The surface this nanobody covers on its target, the protein component of ribonuclease P from Chloroflexota, is mostly helical, with an adjoining loop. It mixes hydrophobic side chains with polar and charged ones. All structures and binding outcomes here are computational estimates, and none has been measured.

Target sequence: MLRPRANAAPRAASDQLEKLARKEDFERVRREGARWRGKYCVLNAARAPAQADEPHGLQTRVGYITTRAIGSAVKRNRARRLLQEAMRHLSDSIAPGWDIVLIAQPSIIAESARMQQVQDDLLWLLNKAHLIRTAPIAK

Starting nanobody: QVQLVESGGGLVRTGGSLRLSCAASGSSLSIYLTKWYRQAPGLQREWIATILSSDHTDYASSVEGRFTGSRENEETVYLYLNNLEPEDTAVYYCEVFVVSQRRSYWGQGTQVTVSS

Structure prediction before any mutation:
Amino acid sequence: MLRPRANAAPRAASDQLEKLARKEDFERVRREGARWRGKYCVLNAARAPAQADEPHGLQTRVGYITTRAIGSAVKRNRARRLLQEAMRHLSDSIAPGWDIVLIAQPSIIAESARMQQVQDDLLWLLNKAHLIRTAPIAK
Amino acid sequence: QVQLVESGGGLVRTGGSLRLSCAASGSSLSIYLTKWYRQAPGLQREWIATILSSDHTDYASSVEGRFTGSRENEETVYLYLNNLEPEDTAVYYCEVFVVSQRRSYWGQGTQVTVSS
């Protein structure tokens, strides 16, 4: 007897990105992570913590930092939205098991960066960090 | 589907220059990385460059300072080979890694021969 079909089964270990929200996690990534500087963004990445009670294969988590050097709250919100949207477009291709912090650089606003330019910059940084999945999509 | 054509190889003297071209074509090209490799007879294929745009390039130490990559447009990437030496003799390949597909496409290669 097969299990009943459940159309509400969660998509565990999916390609979707989770939010990195805890201050302690941001500080850990800052302290322990490796950093890559792009034109519009700094990418800081650390392996997700190895904890005995966390499931292997957790989704990669992403946090975003926009500082007052970016400008007004409106400008910081735009910088954040550009980074979030670019990462959303790349999410299916990002390796699992990482904590990533993206720090917006003032140039993202000062140079009026377009979405494609931000996407290219992030893709480049992910490539440099070896965070791009290269294996065929698993069934 | 994506199809690749490498071109621009040939015979040059030591100290000479060539421009290699990697032209990717096909329906619905999306964001991709172009990588260059070379393979001399009897040796393993060597990565030499990665190009996303003219502002986003990376090179193997063996060619840095002599080779320069640039993107001409959405379909074409160039690799400029300068100050060529006999040890640069190889078949040069481009790989286009289409990010959304997690799939690489390879060209057939273009021969570069550097004579003394």
């Amino acid at each position: 007897m097969l299990r009943p079909r459940a159309n509400a089964a969660p998509r565990a270990a999916s390609d979707q990105l989770e939010k990195l929200a805890r201050k302690e996690d941001f500080e850990r990534v800052r302290r322990e992570g490796a950093r890559w500087r792009g034109k519009y963004c700094v990418l800081n990445a650390a392996r997700a913590p190895a904890q005995a009670d966390e499931p292997h294969g957790l989704q990669t988590r992403v946090g975003y930092i926009t500082t007052r050097a970016i400008g007004s709250a409106v400008k910081r919100n735009r910088a954040r939205r550009l980074l979030q949207e670019a990462m959303r477009h790349l999410s299916d291709s990002i390796a699992p098991g990482w904590d990533i912090v993206l720090i917006a650089q003032p140039s993202i606003i000062a140079e009026s960066a377009r979405m494609q330019q931000v996407q290219d910059d992030l893709l480049w940084l992910l490539n440099k960090a070896h965070l791009i999945r290269t294996a065929p999509i698993a069934k | 589907q994506v199809q690749l054509v490498e071109s621009g190889g040939g015979l040059v003297r030591t100290g000479g220059s060539l421009r290699l071209s990697c032209a990717a074509s096909g329906s619905s090209l999306s964001i991709y990385l172009t990588k260059w490799y070379r393979q001399a007879p009897g040796l393993q294929r060597e990565w030499i460059a990665t190009i996303l745009s003219s502002d986003h390039t990376d090179y193997a130490s063996s060619v840095e300072g002599r080779f320069t990559g640039s993107r001409e447009n959405e379909e074409t990437v160039y690799l400029y080979l300068n100050n060529l030496e006999p040890e640069d003799t190889a078949v040069y390949y481009c790989e286009v890694f289409v990010v959304s597909q997690r799939r690489s496409y390879w060209g057939q290669g273009t021969q570069v021969t550097v004579s003394s």

Residues are numbered sequentially along each chain, not by an antibody scheme. Every change is in the binder, and each variant is built on and compared with the incumbent, the best design so far.

What happens with L33Y + S100P, in CDR1 and CDR3?

Prediction: The modelled interface deteriorates, and the starting design stays. The binder's Leu33 lies against the target's Leu123, Trp124 and Asn127, whereas tyrosine keeps only Asn127. Pro100 gives up a faint contact with target Ser93, and neighbouring Val99 loses its backbone hydrogen bond to that serine. New contacts from binder Tyr32 and Asp58 apparently do not compensate. Either change could be responsible.

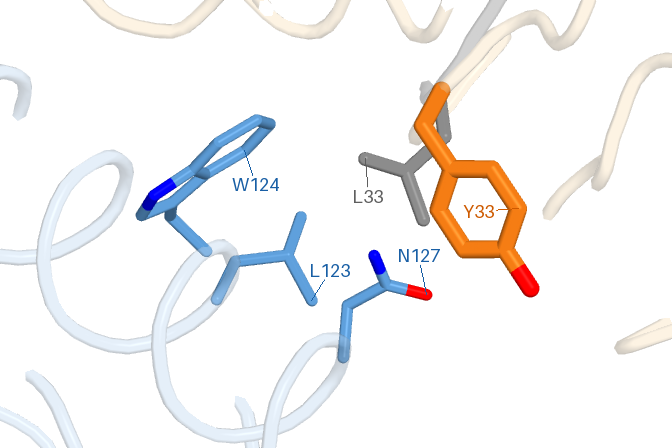
L33Y beside target Leu123, Trp124 and Asn127, with the old side chain gray, the new one orange and target residues blue. Throughout, dashed lines are the polar contacts of just the one model drawn; the text counts only contacts that most of the models share.

How does I31L + H56Y, in CDR1 and CDR2, fare?

Prediction: Predicted affinity increases, and this variant becomes the incumbent. Leu31 keeps isoleucine's contact with target Leu123 but leaves Gln119. Like histidine, Tyr56 rests on the target's Asp120, Asp121 and Trp124 and hydrogen-bonds to Asp121. Binder Asp58 also gains a salt bridge with target Lys128. The larger ring may fit better, though the two changes are not separated here.

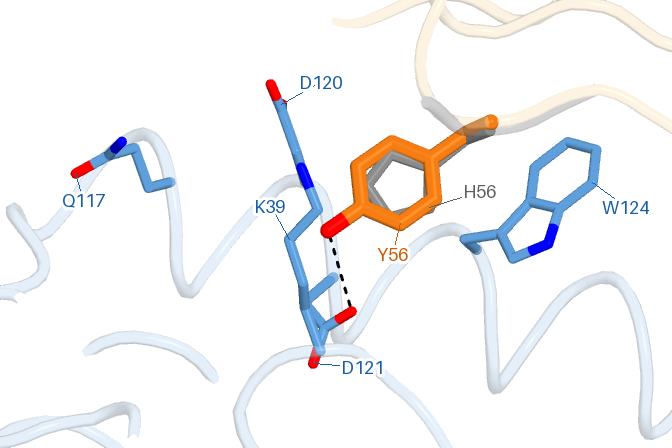
H56Y with target Asp120, Asp121 and Trp124.

What about L33A + S100H?

Prediction: Predicted binding is greatly reduced. The model cannot place this binder reliably, so its contacts are unknown. Alanine removes most of the side chain that meets target Trp124 and Asn127, a plausible cause, but His100 may contribute too.

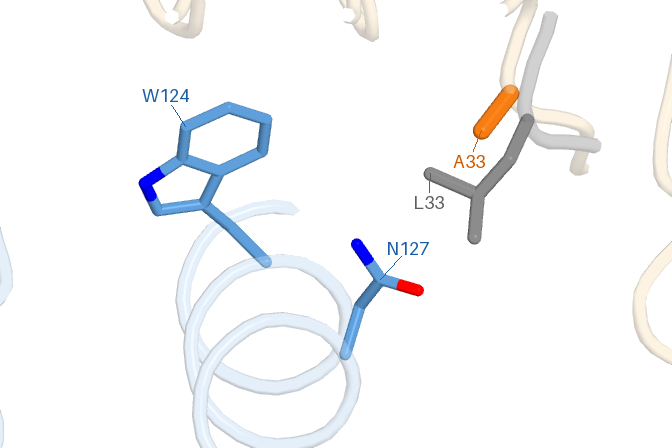
L33A with target Trp124 and Asn127.

What follows from two CDR3 tyrosines, V99Y + R102Y?

Prediction: The modelled interface deteriorates sharply. Tyr99 still reaches target Leu123 and adds Gln119, but lacks valine's backbone hydrogen bond to Ser93. Tyr102 touches target Asp92 and Arg133 without arginine's hydrogen bonds to the backbone of Asp92 and Ala135. Two bulky rings may keep the loop from settling.

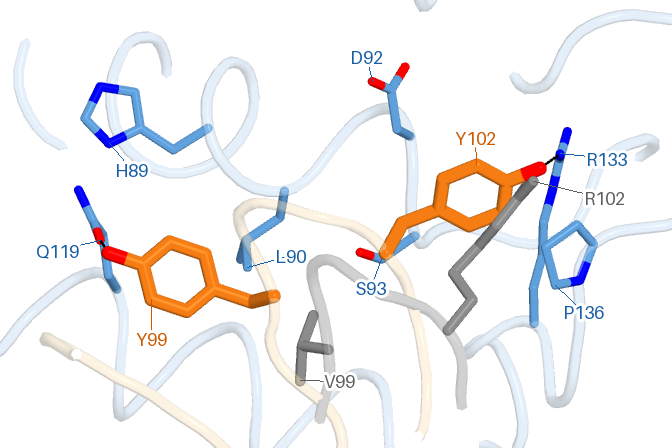
V99Y + R102Y with target Asp92, Ser93, Gln119 and Arg133.

Does I51V + T57V, within CDR2, make a difference?

Prediction: Predicted binding is essentially unchanged, so the incumbent stays. Position 51 has no stable contact with either side chain, and position 57 only grazes target Trp124, which probably explains the tolerance.

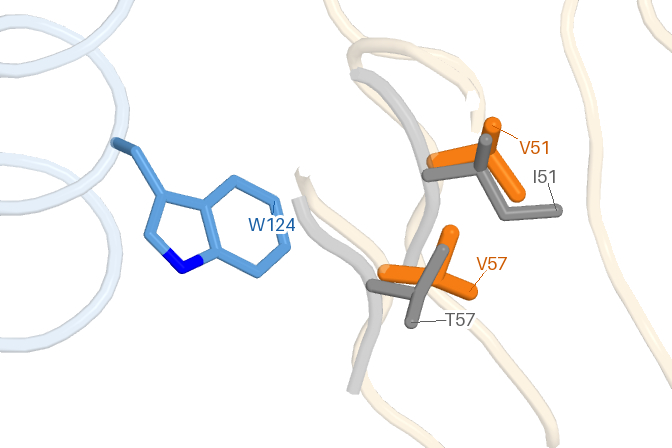
I51V + T57V with target Trp124.

How does CDR3 respond to S100G + R102N?

Prediction: The pair is predicted to be harmless, with no gain to carry forward. Gly100 brushes target Ser93 as serine does. Asn102 removes a positive charge near target Arg133 but also loses arginine's hydrogen bonds. Binder Val99 gains contact with target Leu90 while losing its bond to Ser93. These effects may cancel.

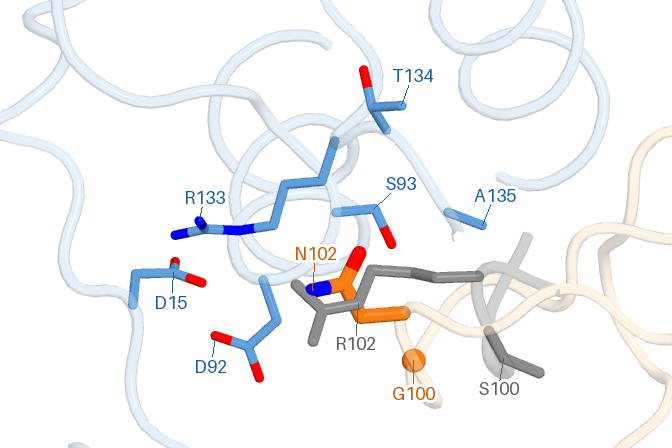
S100G + R102N with target Asp92, Ser93, Arg133 and Ala135.

What comes of S54K + R102A, in CDR2 and CDR3?

Prediction: The modelled interface improves, and this is the new incumbent. Neither serine nor lysine at 54 holds a target contact. Ala102 simply rests on target Asp92, without arginine's hydrogen bonds or its like charge beside Arg133. Elsewhere, binder Lys35 bonds to target Asn127, and binder Phe97 trades Thr134 for Ser93. Relief of repulsion may help, but asparagine offers that too, so small size or Lys54 could also matter.

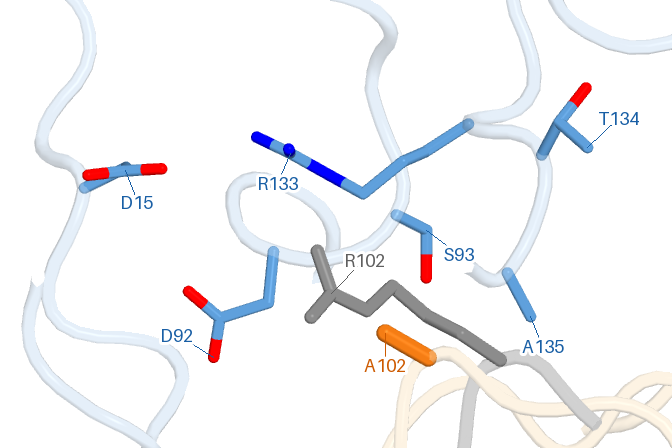
R102A with target Asp92, Ser93, Arg133 and Ala135.

What does L29S + F97Y do?

Prediction: Predicted affinity holds about level, and the incumbent stays. Position 29 in CDR1 is off the interface before and after. In CDR3, Tyr97 retains phenylalanine's contacts with target Ser93 and Ile132 and adds a hydrogen bond to Ser93, while binder Leu33 slips off target Leu123.

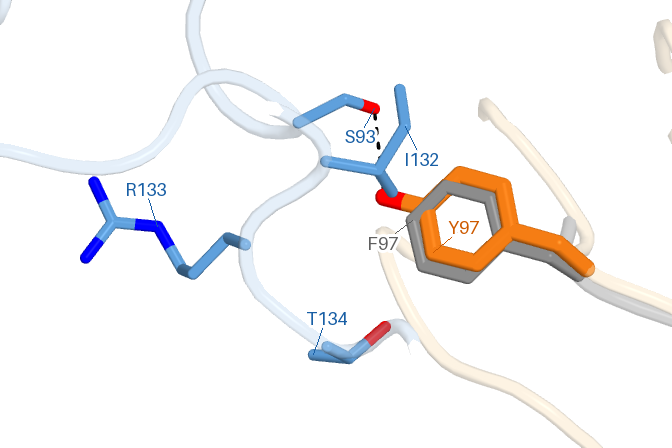
F97Y with target Ser93 and Ile132.

And L29S + Q101L?

Prediction: These changes are predicted to be harmless and are not kept. Neither position engages the target steadily, whether polar or hydrophobic. Binder Leu33 again leaves target Leu123, at no evident cost.

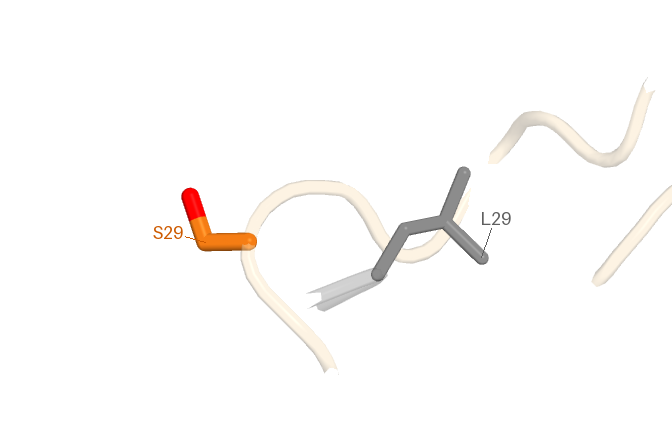
L29S, with no target residue close enough to be drawn.

How does L52V + F97W compare?

Prediction: Predicted binding is about the same, so nothing carries forward. In CDR2, Val52 keeps leucine's contacts with target Asp120, Leu123 and Trp124. Trp97 adds a hydrogen bond to target Ser93 and reaches Arg133, but binder Leu33 and Thr50 lose touch with target Trp124. The losses may offset the gains.

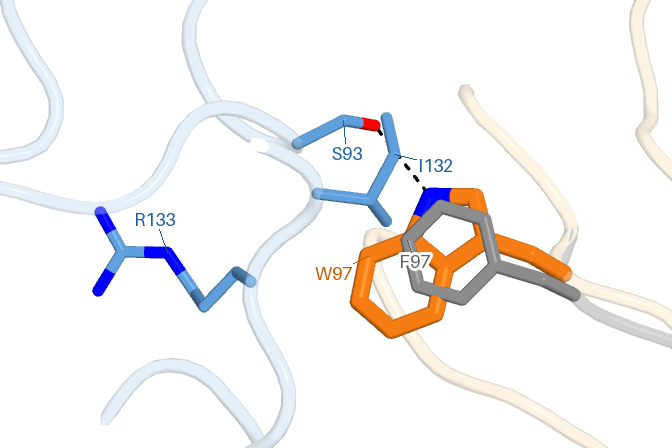
F97W with target Ser93, Ile132 and Arg133.

What is the effect of T57D + F97Y?

Prediction: The modelled interface hardly changes, and the incumbent remains. Asp57 skims target Trp124 as threonine does. Tyr97 again bonds to target Ser93 without benefit, perhaps because water satisfies these hydroxyls equally well.

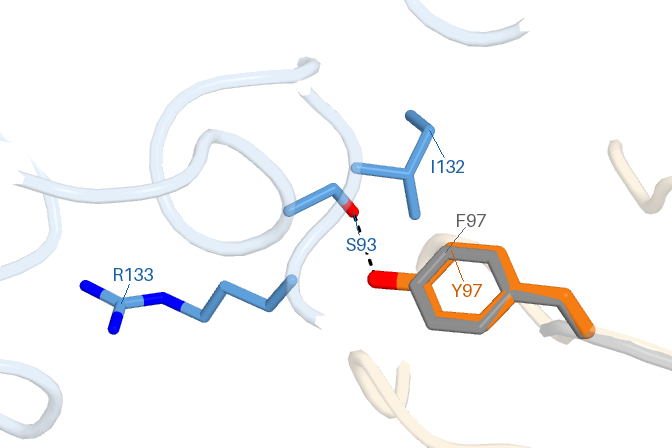
F97Y with target Ser93 and Ile132.

Where does L31T + A102Q lead?

Prediction: This variant is less likely to bind, by the model. Thr31 exchanges leucine's hydrophobic contact with target Leu123 for a hydrogen bond to Gln116. Gln102 adds a bond to the backbone of target Asp92 and touches Ser93. The polar bonds may not repay the lost packing, though neither change is isolated.

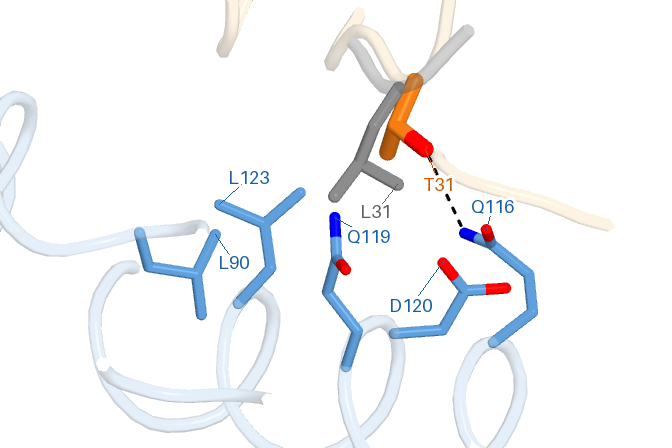
L31T with target Gln116 and Leu123.

What about L31I + D58E?

Prediction: Predicted binding is unchanged, and the incumbent stays. Ile31 keeps target Leu123 and adds Gln116 and Gln119. In CDR2, Glu58 preserves aspartate's contact with target Trp124 and salt bridge to Lys128. Since restoring isoleucine costs nothing apparent, H56Y looks the likelier source of the earlier gain.

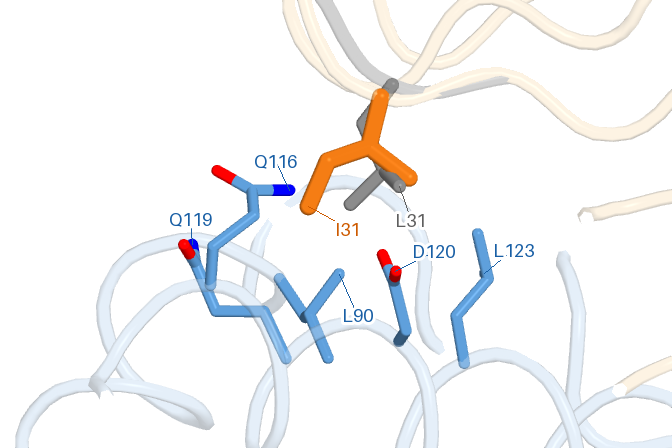
L31I with target Gln116, Gln119 and Leu123.

How does Y56F + F97L fare?

Prediction: Predicted affinity decreases. Lacking the hydroxyl, Phe56 stays on target Asp120 and Trp124 but loses both contact and hydrogen bond with Asp121. Leu97 keeps target Ile132 but no longer meets Ser93. Either loss could account for the result.

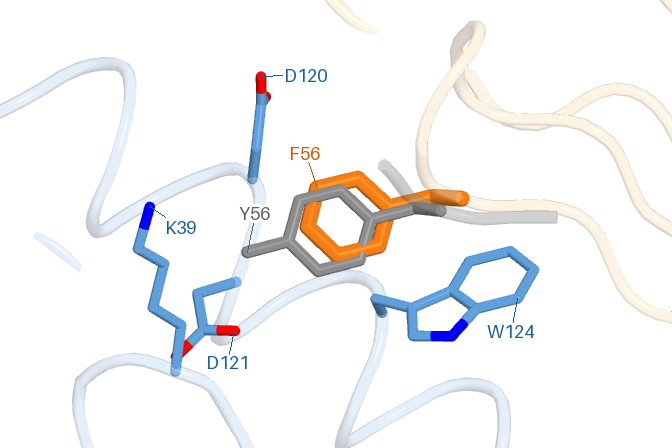
Y56F with target Asp120, Asp121 and Trp124.

What happens with L52T + A102N?

Prediction: The pair is predicted to be very harmful. Thr52 scarcely reaches target Asp120, Leu123 and Trp124, and binder Leu33, Thr50 and Asp58 all come away from Trp124. Asn102 replaces alanine's packing on target Asp92 with a bond to its backbone. Valine, similar in size to threonine, is tolerated at 52, which suggests that polarity there is a problem, although Asn102 may share the blame.

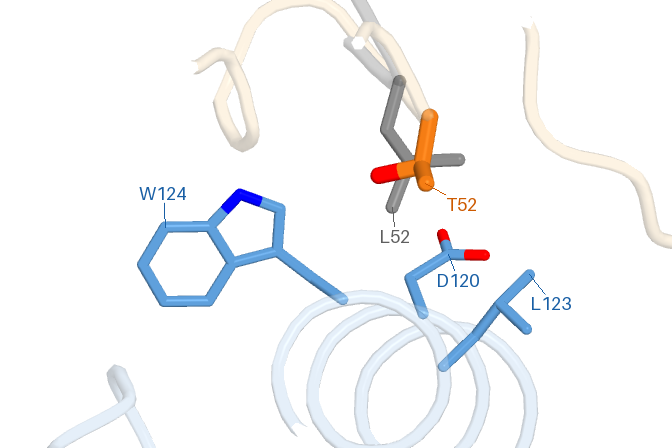
L52T with target Asp120, Leu123 and Trp124.

What does Y56R + A102R do?

Prediction: Predicted binding is greatly reduced. Arg56 forms a salt bridge with target Asp121 and still touches Trp124, but loses tyrosine's contact with Asp120. Arg102 pairs with target Asp92 yet brings positive charge back beside Arg133. Binder Leu52 also leaves target Leu123. The salt bridges seem unable to make up for poorer packing and repulsion.

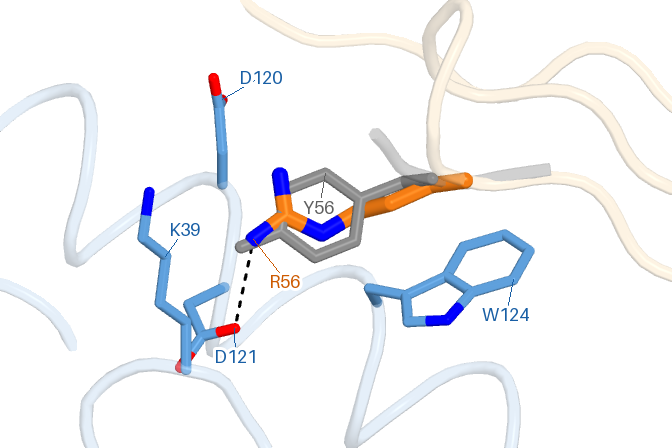
Y56R with target Asp120, Asp121 and Trp124.

The best design overall carries I31L + S54K + H56Y + R102A. It is predicted to bind better than the start, with a confidently modelled interface.

Final nanobody: QVQLVESGGGLVRTGGSLRLSCAASGSSLSLYLTKWYRQAPGLQREWIATILSKDYTDYASSVEGRFTGSRENEETVYLYLNNLEPEDTAVYYCEVFVVSQARSYWGQGTQVTVSS

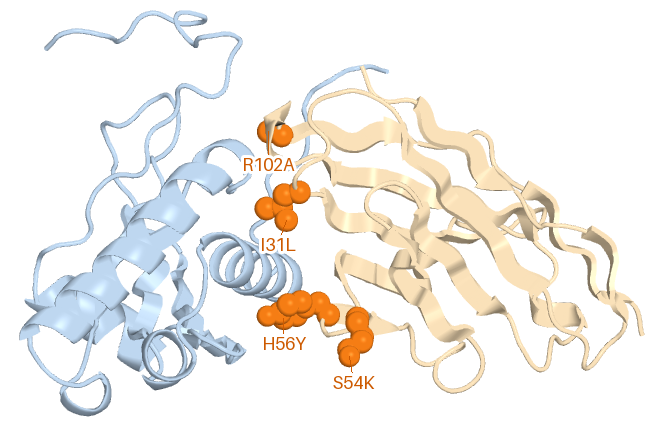
The final complex, with the target pale blue, the binder pale orange and side chains that differ from the start as orange spheres.

The predictions favor a binder that covers the target's Leu123 and Trp124 with aliphatic side chains: leucine or isoleucine at 31, leucine at 33, and leucine or valine at 52. Around this core they favor tyrosine at 56, bonded to target Asp121, and an acid at 58 facing target Lys128. In CDR3, the preferred residues are an aromatic at 97 against target Ser93 and Ile132, valine at 99, and a small alanine at 102 beside target Asp92. Binder positions 29, 51, 57 and 101 appear permissive.

Because changes come in pairs, the cautions are inferences: avoid threonine at 31 or 52, a much larger or smaller residue at 33, phenylalanine or arginine at 56, and bulk at 99 and 102. On this surface, an extra hydrogen bond or salt bridge is not predicted to repay lost hydrophobic packing.